# Binding a bacteriocin immunity protein at a helical phenylalanine

A phenylalanine on one helix of the bacteriocin immunity protein from Listeria weihenstephanensis lay at the centre of the site studied here. Aromatic neighbours flanked it, and a 90-residue minibinder covered it with two helices. All structures and binding effects described here were computed, and would need to be confirmed by experiment.

Target sequence: MEQGSKQLVHELYNSLEQPDMKEVKDALLKVYAKLKDEDSKDNIALIGPLVKFIYFTAFAQKLHFNEEQNKLIGKLSDIGKTAHPEGLLRPSIRPF

Starting binder sequence: MSAKERLISIFKEALEVSEDNAYDDSYEIMNNANNLVPEVKVSKKFKKIFDKLLKFLILVMSGELIISPKDFLKRFKRYVRKALKLVKEN

Folding the sequences together gives this model.
């Protein structure tokens, strides 16, 4: 059985021990507070933008994730993609 | 597989991104590349091109550049082809 988004966000948050990860950790915390225990459309709608924010921050601040962290981010990315098929030009990095 | 070979494989994967989820797939693949670049010996030319590629993605992600999936992939893959050539040459 696959981990839910709330557990994945929690694990990723705990894995980020480097001080330069503050913005990513703050975003994970904000999203965690809004996530329900069971994945729903509401959860999935938060995860997509969260993952985009993580990539944006990593590219802008030159952050590098280790294999464990990147695996968790990848799982969140897969969850976020189920919320909306490609079809809109809507670059949102702060919906949370 | 060496870090260099892994990076080459990632760039080759990026060339296959389709208009389906063009933006999200490109961000994910470039995150994988970005995490691997510090482990690969790369030229100054590569660093400049890769930096430009990431800045292009940042502009699209932030909304400062509005671009269709088709035009996005055209520019994205142009950067990727340049980066791939430079990794292979090094």
């Amino acid at each position: 059985m696959e981990q839910g988004s709330k557990q994945l966000v929690h694990e990723l948050y705990n894995s980020l021990e480097q001080p330069d990860m503050k913005e990513v950790k703050d975003a994970l915390l904000k999203v965690y507070a809004k996530l329900k225990d069971e994945d729903s459309k509401d959860n999935i709608a938060l995860i997509g933008p969260l993952v985009k924010f993580i990539y944006f921050t990593a590219f802008a601040q030159k952050l590098h994730f280790n294999e464990e962290q990147n695996k968790l981010i990848g799982k969140l990315s897969d969850i976020g993609k189920t919320a909306h098929p490609e079809g809109l030009l809507r670059p949102s990095i702060r919906p949370f | 597989m060496s870090a260099k070979e892994r990076l080459i494989s990632i760039f080759k994967e990026a060339l296959e991104v389709s208009e389906d989820n063009a933006y999200d797939d490109s961000y994910e693949i470039m995150n994988n590349a970005n995490n691997l670049v510090p482990e690969v010996k790369v030229s100054k030319k590569f660093k400049k091109i890769f930096d430009k590629l990431l800045k292009f993605l940042i502009l699209v992600m932030s909304g400062e550049l509005i671009i269709s999936p088709k035009d996005f992939l055209k520019r994205f893959k142009r950067y990727v082809r340049k980066a791939l050539k430079l990794v292979k040459e090094n």

That phenylalanine, target Phe59, met Leu54, Leu57, Ile58 and Met61 from the binder's third helix and Asn31 from its second. The second helix also ran past target Tyr55, formed hydrogen bonds with Asn70 and the loop from Leu63 to Phe65, and offered acidic side chains to Lys52 and Lys81. Each trial mutated the template, meaning the best binder up to that point, and was compared with it.

## Trial 1: I58V/S68D

Binder Ile58 rested against target Phe56, Phe59 and Ala60, while binder Ser68, in a loop, only grazed target Leu89. With valine and aspartate in their places, predicted affinity increased, and the double mutant became the template.

Val58 kept the same partners, and Asp68 had no lasting contact. Binder Ser62 now met target Phe56, while the salt bridge from binder Asp25 to target Lys81 and the hydrogen bond from binder Glu28 to target Ser77 disappeared. The smaller valine may have let the helix settle closer, but neither mutation was tested alone, so the credit cannot be assigned.

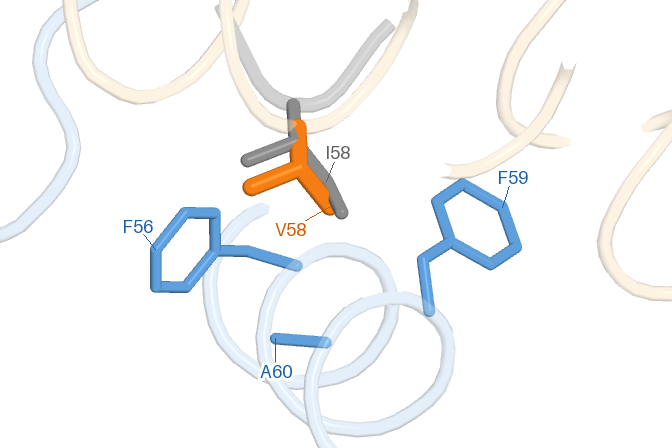
I58V beside target Phe56, Phe59 and Ala60, with the old side chain gray, the new one orange and the target's residues blue. In every panel, a dashed line is a polar contact in that particular model; the description keeps to bonds found in a majority of the models.

## Trial 2: E28L

Binder Glu28 lay against target Tyr55 and formed a salt bridge with Lys81, although it also sat near the like-charged Asp78. Leucine was computed to be strongly unfavorable, and the template was kept.

The variant could not be placed reliably on the target. A branched hydrocarbon may be poorly suited to this charged border, where a flexible side chain can lie along the tyrosine and still present a polar tip to water.

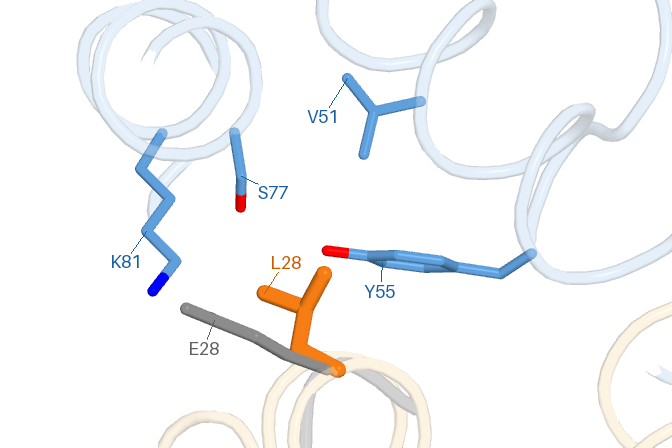
E28L, laid onto the template's pose, near target Val51, Tyr55, Ser77 and Lys81.

## Trial 3: L54F

Binder Leu54, one of the side chains surrounding target Phe59, was replaced with phenylalanine. The variant came out far behind in the prediction and was dropped.

No dependable binding arrangement emerged. The mutation preserved hydrophobicity, which suggests a problem of shape: a larger, rigid ring may not fit where leucine had nestled against the target's own ring.

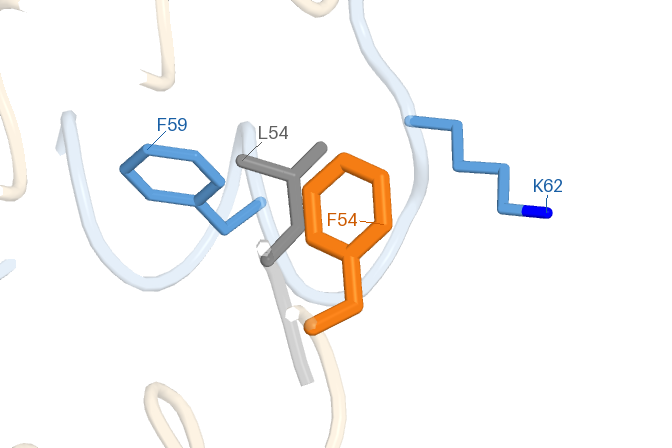
L54F next to target Phe59 and Lys62.

## Trial 4: N34T

Binder Asn34 formed a hydrogen bond with the backbone of target Leu63, and its own backbone bonded to target His64. On substitution with threonine, predicted affinity decreased sharply, so the asparagine stayed.

The position of the mutant on the target was uncertain. Threonine is polar too, but its hydroxyl probably cannot reach as far as the amide, and its branching close to the backbone is less comfortable in a helix.

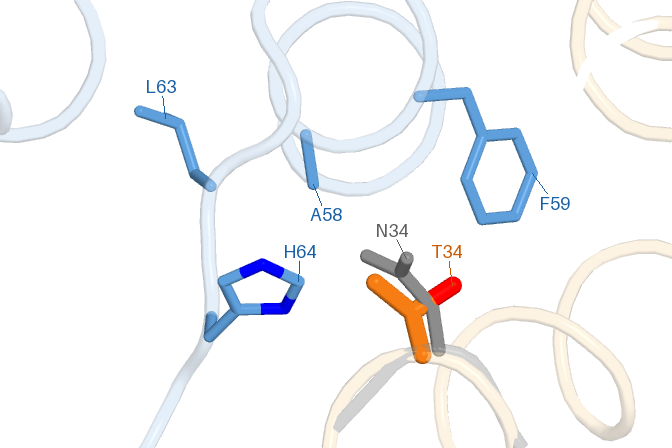
N34T, superimposed on the template's pose, with target Ala58, Phe59, Leu63 and His64.

## Trial 5: N31F

Binder Asn31 touched target Tyr55 and Phe59 and formed a hydrogen bond with Asn70. Phenylalanine at this position was computed to be favorable, and the mutation was carried forward in the template.

The ring retained Tyr55 and Phe59 and extended to target Ile54, Ala58, Phe65 and Ile73. It seems to have filled a hydrophobic pocket that the small amide had left largely empty, outweighing the loss of hydrogen bonds from binder positions 31 and 32 to target Asn70. Elsewhere, binder Asn35 pressed against Asn70, and binder Tyr27 gained packing and a hydrogen bond at target Pro91.

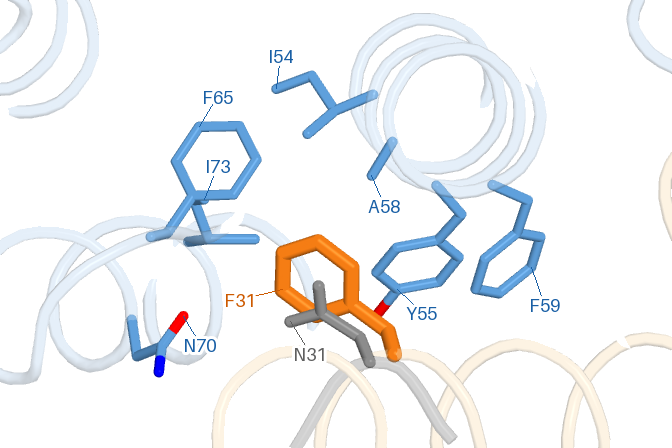
N31F among target Ile54, Tyr55, Ala58, Phe59, Phe65, Asn70 and Ile73.

## Trial 6: R6E

Arg6, on the binder's first helix, formed a salt bridge with target Glu67. Reversing its charge left predicted affinity essentially unchanged, and the template stood.

Glu6 found no steady partner. Binder Tyr27 also let go of target Pro91, and a backbone hydrogen bond between binder Met61 and target Ile93 was lost. The salt bridge probably contributed little, as is common for ion pairs exposed to water.

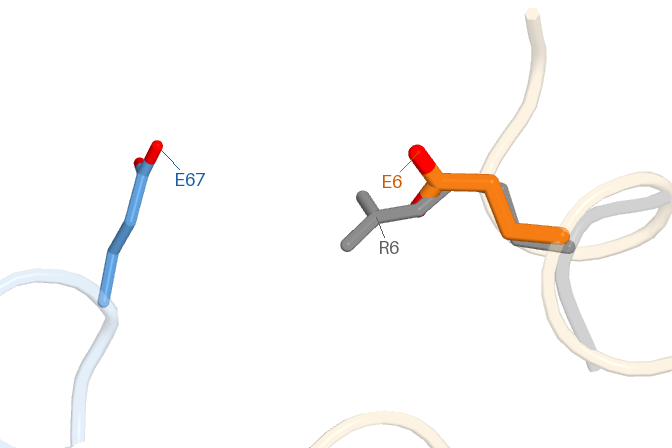
R6E and target Glu67.

## Trial 7: F31M

Binder Phe31, in the pocket lined by target Ile54, Tyr55, Ala58, Phe59, Phe65 and Ile73, was exchanged for methionine. Predicted affinity decreased, and phenylalanine was retained.

Met31 reached most of the lining but missed Ile73. Binder Asn32 recovered its hydrogen bond to target Asn70, while other contacts slipped, including binder Glu28 against target Tyr55. Since both asparagine and methionine trailed phenylalanine, the pocket appears to reward a broad, rigid ring beyond hydrophobicity alone.

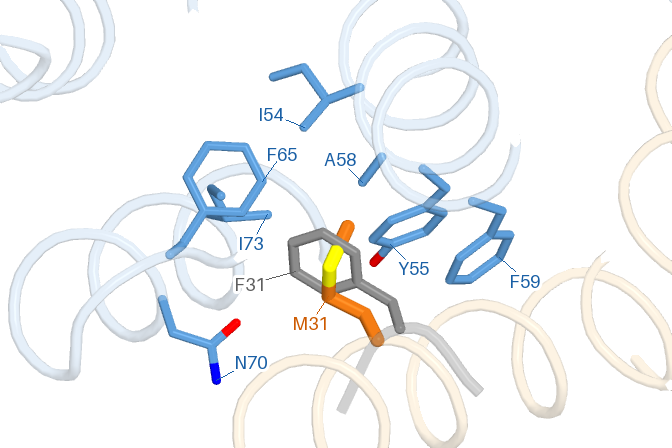
F31M with target Ile54, Tyr55, Ala58, Phe59, Phe65, Asn70 and Ile73.

## Trial 8: P38L

Binder Pro38 leaned on target His64. A leucine variant came out level in the prediction and was not adopted.

Leu38 touched the same histidine and nothing new, suggesting that this contact needs some nonpolar surface but no particular shape.

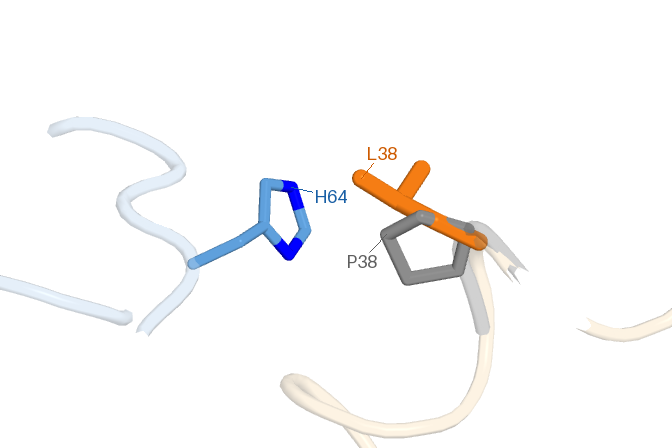
P38L beside target His64.

## Trial 9: M30I

Binder Met30, which contacted target Phe59 in the template, was changed to isoleucine. The mutation was computed to be neutral, and methionine remained.

Ile30 preserved the contact. This side of the target's ring evidently accepted either a flexible or a branched aliphatic partner.

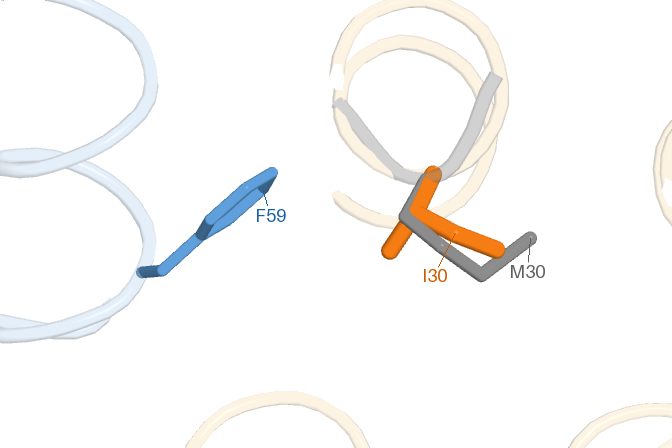
M30I beside target Phe59.

## Trial 10: D20E

Asp20, in a binder loop, only brushed target Leu89. Lengthening it to glutamate made no appreciable difference to predicted affinity, so the template was unaltered.

Glu20 was just as marginal a neighbour of Leu89. With the charge conserved and no new partner reached, there was probably little to gain or lose.

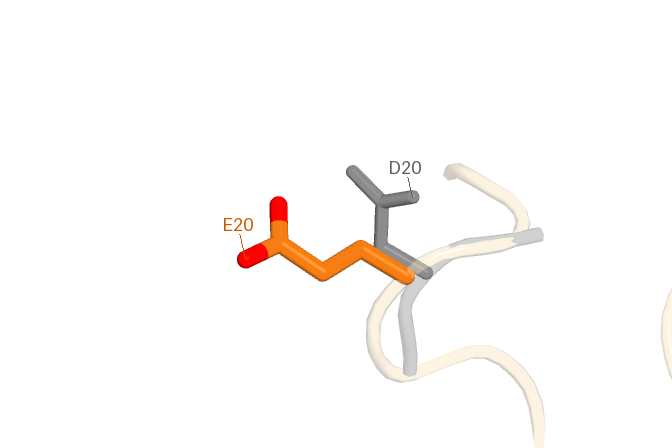
D20E, with no target residue near enough to be drawn.

## Trial 11: A22M

Binder Ala22 also made only glancing contact with target Leu89. With methionine there, the design came out about even in the prediction and was set aside.

Met22 made no persistent contact with the target. Added hydrophobic surface is unlikely to help unless it points toward something it can cover.

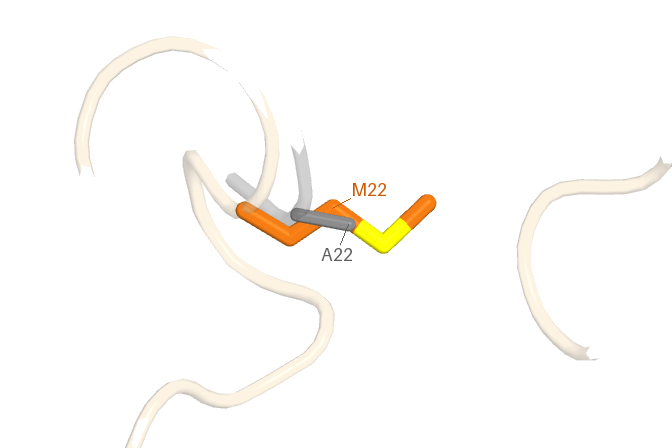
A22M, with no target residue within drawing range.

## Trial 12: E28R

Binder Glu28, still lying on target Tyr55 and paired with Lys81, was mutated to arginine. Predicted affinity held steady, and the template kept its glutamate.

Arg28 maintained the contact with Tyr55 but brought a positive charge close to Lys81, and binder Tyr23 and Tyr27 lost touch with target Pro91. The salt bridge was therefore dispensable in the model, and its loss alone cannot explain the leucine result. Glutamate and arginine share a flexible stem and a charged tip, which may matter more here than the sign of the charge.

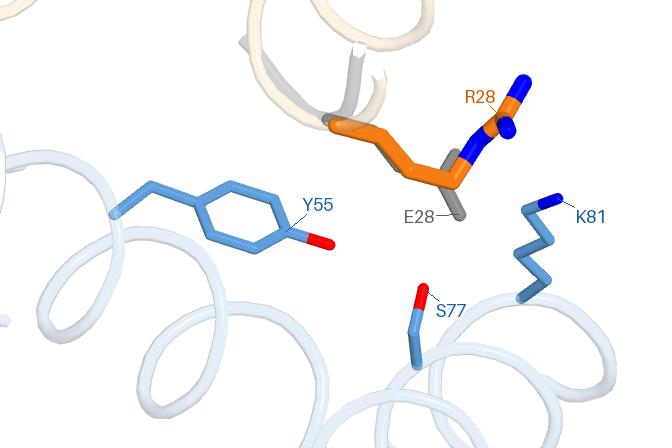
E28R near target Tyr55, Ser77 and Lys81.

## Trial 13: N35D/L54H

Binder Asn35 lay against target Phe65 and Asn70, forming hydrogen bonds with the backbone of the first and with the second, while binder Leu54 adjoined target Phe59. Introducing aspartate and histidine together was computed to be highly unfavorable, and both were discarded.

The pair gave no trustworthy model of the complex. Aspartate lacks the amide's hydrogen-bond donor and would put a charge near the target's backbone, while histidine brings a polar ring to a position where phenylalanine had already fared badly. Either mutation, or both, could have been responsible.

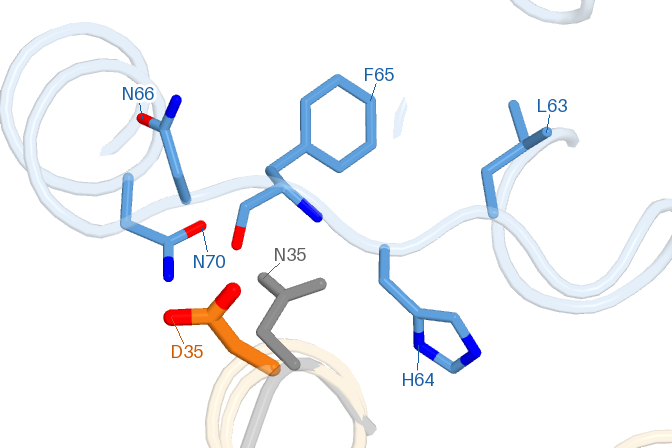
N35D, overlaid on the template's pose, with target Leu63, His64, Phe65, Asn66 and Asn70.

## Trial 14: Y23F/L59P

Binder Tyr23 rested on target Pro91, whereas binder Leu59 had no regular contact with the target. Changing them to phenylalanine and proline neither raised nor lowered predicted affinity noticeably, and the template stayed in place.

Neither new residue engaged the target, and binder Tyr27 lost its hold on Pro91. Proline usually disrupts a helix, and the contacts do not explain why it was tolerated here.

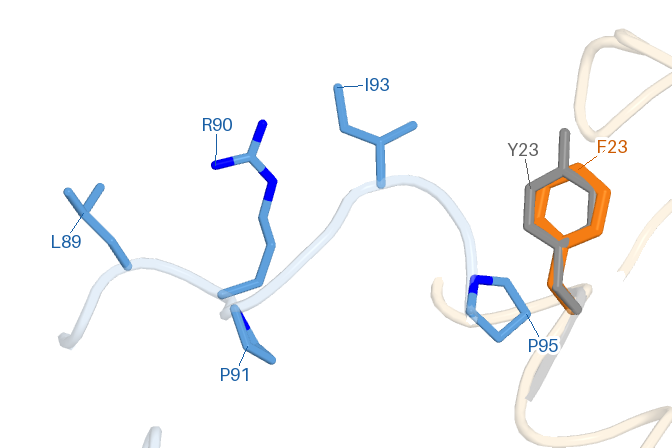
Y23F near target Leu89, Arg90, Pro91, Ile93 and Pro95.

## Trial 15: D51S

Binder Asp51 formed a salt bridge with target Lys62. Serine was computed to perform about as well, and was not carried forward.

Ser51 scarcely reached the lysine, and binder Tyr23 and Tyr27 again parted from target Pro91. Like the ion pair at binder Arg6, this one appeared to add little.

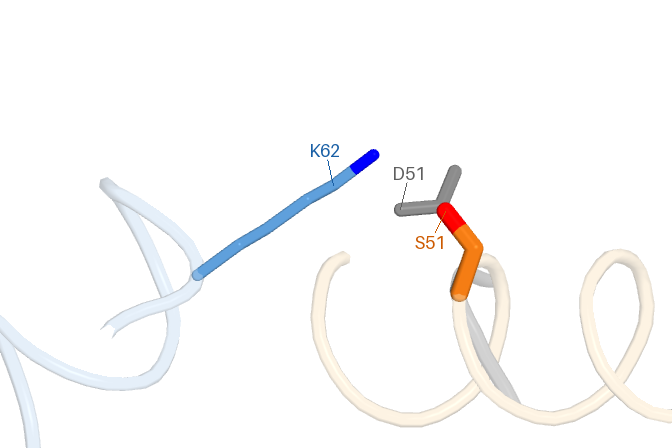
D51S and target Lys62.

## Trial 16: Y23F

Binder Tyr23, the neighbour of target Pro91, was changed to phenylalanine on its own. The prediction placed the variant on a par with the template, which was retained.

Phe23 had no stable contact, and the links from binder Tyr27 to target Pro91 and from binder Met61 to target Ile93 were absent. Contacts with this loop had vanished repeatedly without a predicted penalty, suggesting that it was a loosely held margin of the site.

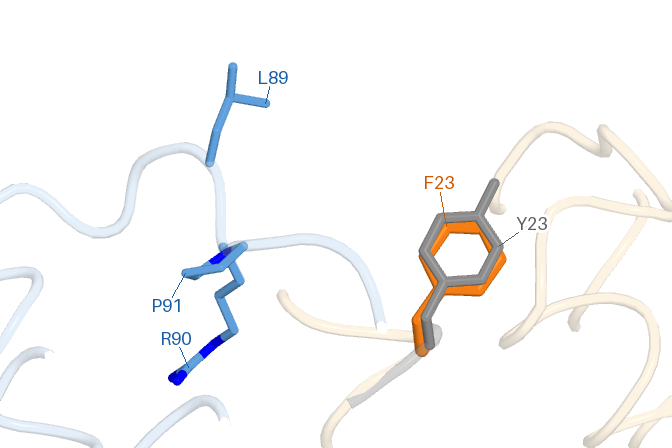
Y23F near target Leu89, Arg90 and Pro91.

## What the target wants from a binder

The best design was the template established in trial 5, carrying N31F/I58V/S68D. It came out far ahead of the starting binder in the prediction, with a confidently modelled interface.

Final binder sequence: MSAKERLISIFKEALEVSEDNAYDDSYEIMFNANNLVPEVKVSKKFKKIFDKLLKFLVLVMSGELIIDPKDFLKRFKRYVRKALKLVKEN

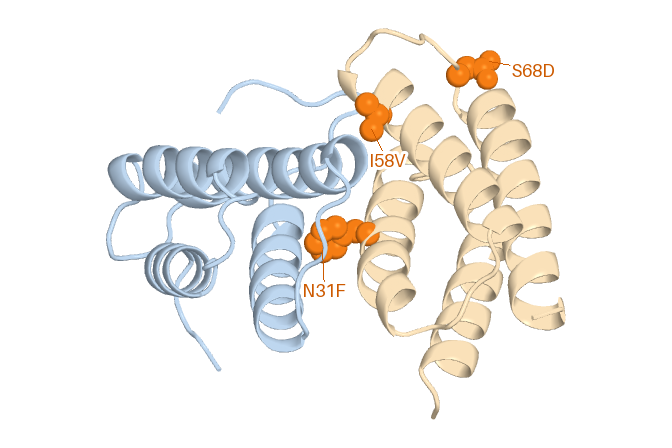
The whole final complex, with the target pale blue, the binder pale orange and the side chains that differ from the start as orange spheres.

The predictions favor an aromatic ring at binder position 31, filling the pocket between target Ile54, Tyr55, Ala58, Phe59, Phe65 and Ile73. Around target Phe59 they favor aliphatic side chains: leucine at binder position 54, and methionine or isoleucine at 30. Binder Leu57, Val58 and Met61 completed this cover, although their separate contributions were not tested.

Beside that core, the predictions favor asparagine at binder position 34, within reach of the target's loop backbone. Binder Asn35 is also worth keeping, though it was mutated only as part of a pair. At binder position 28, against target Tyr55, a flexible side chain of either charge was accepted.

The predictions argue against rings at binder position 54, threonine at 34, leucine at 28, and asparagine or methionine in place of Phe31. They offer little reward for tuning the salt bridges to target Lys62, Glu67 and Lys81, or the contacts with its loop from Leu89 to Ile93. What they favor most is a close hydrophobic fit around the target's central phenylalanine, bordered by well-placed amides.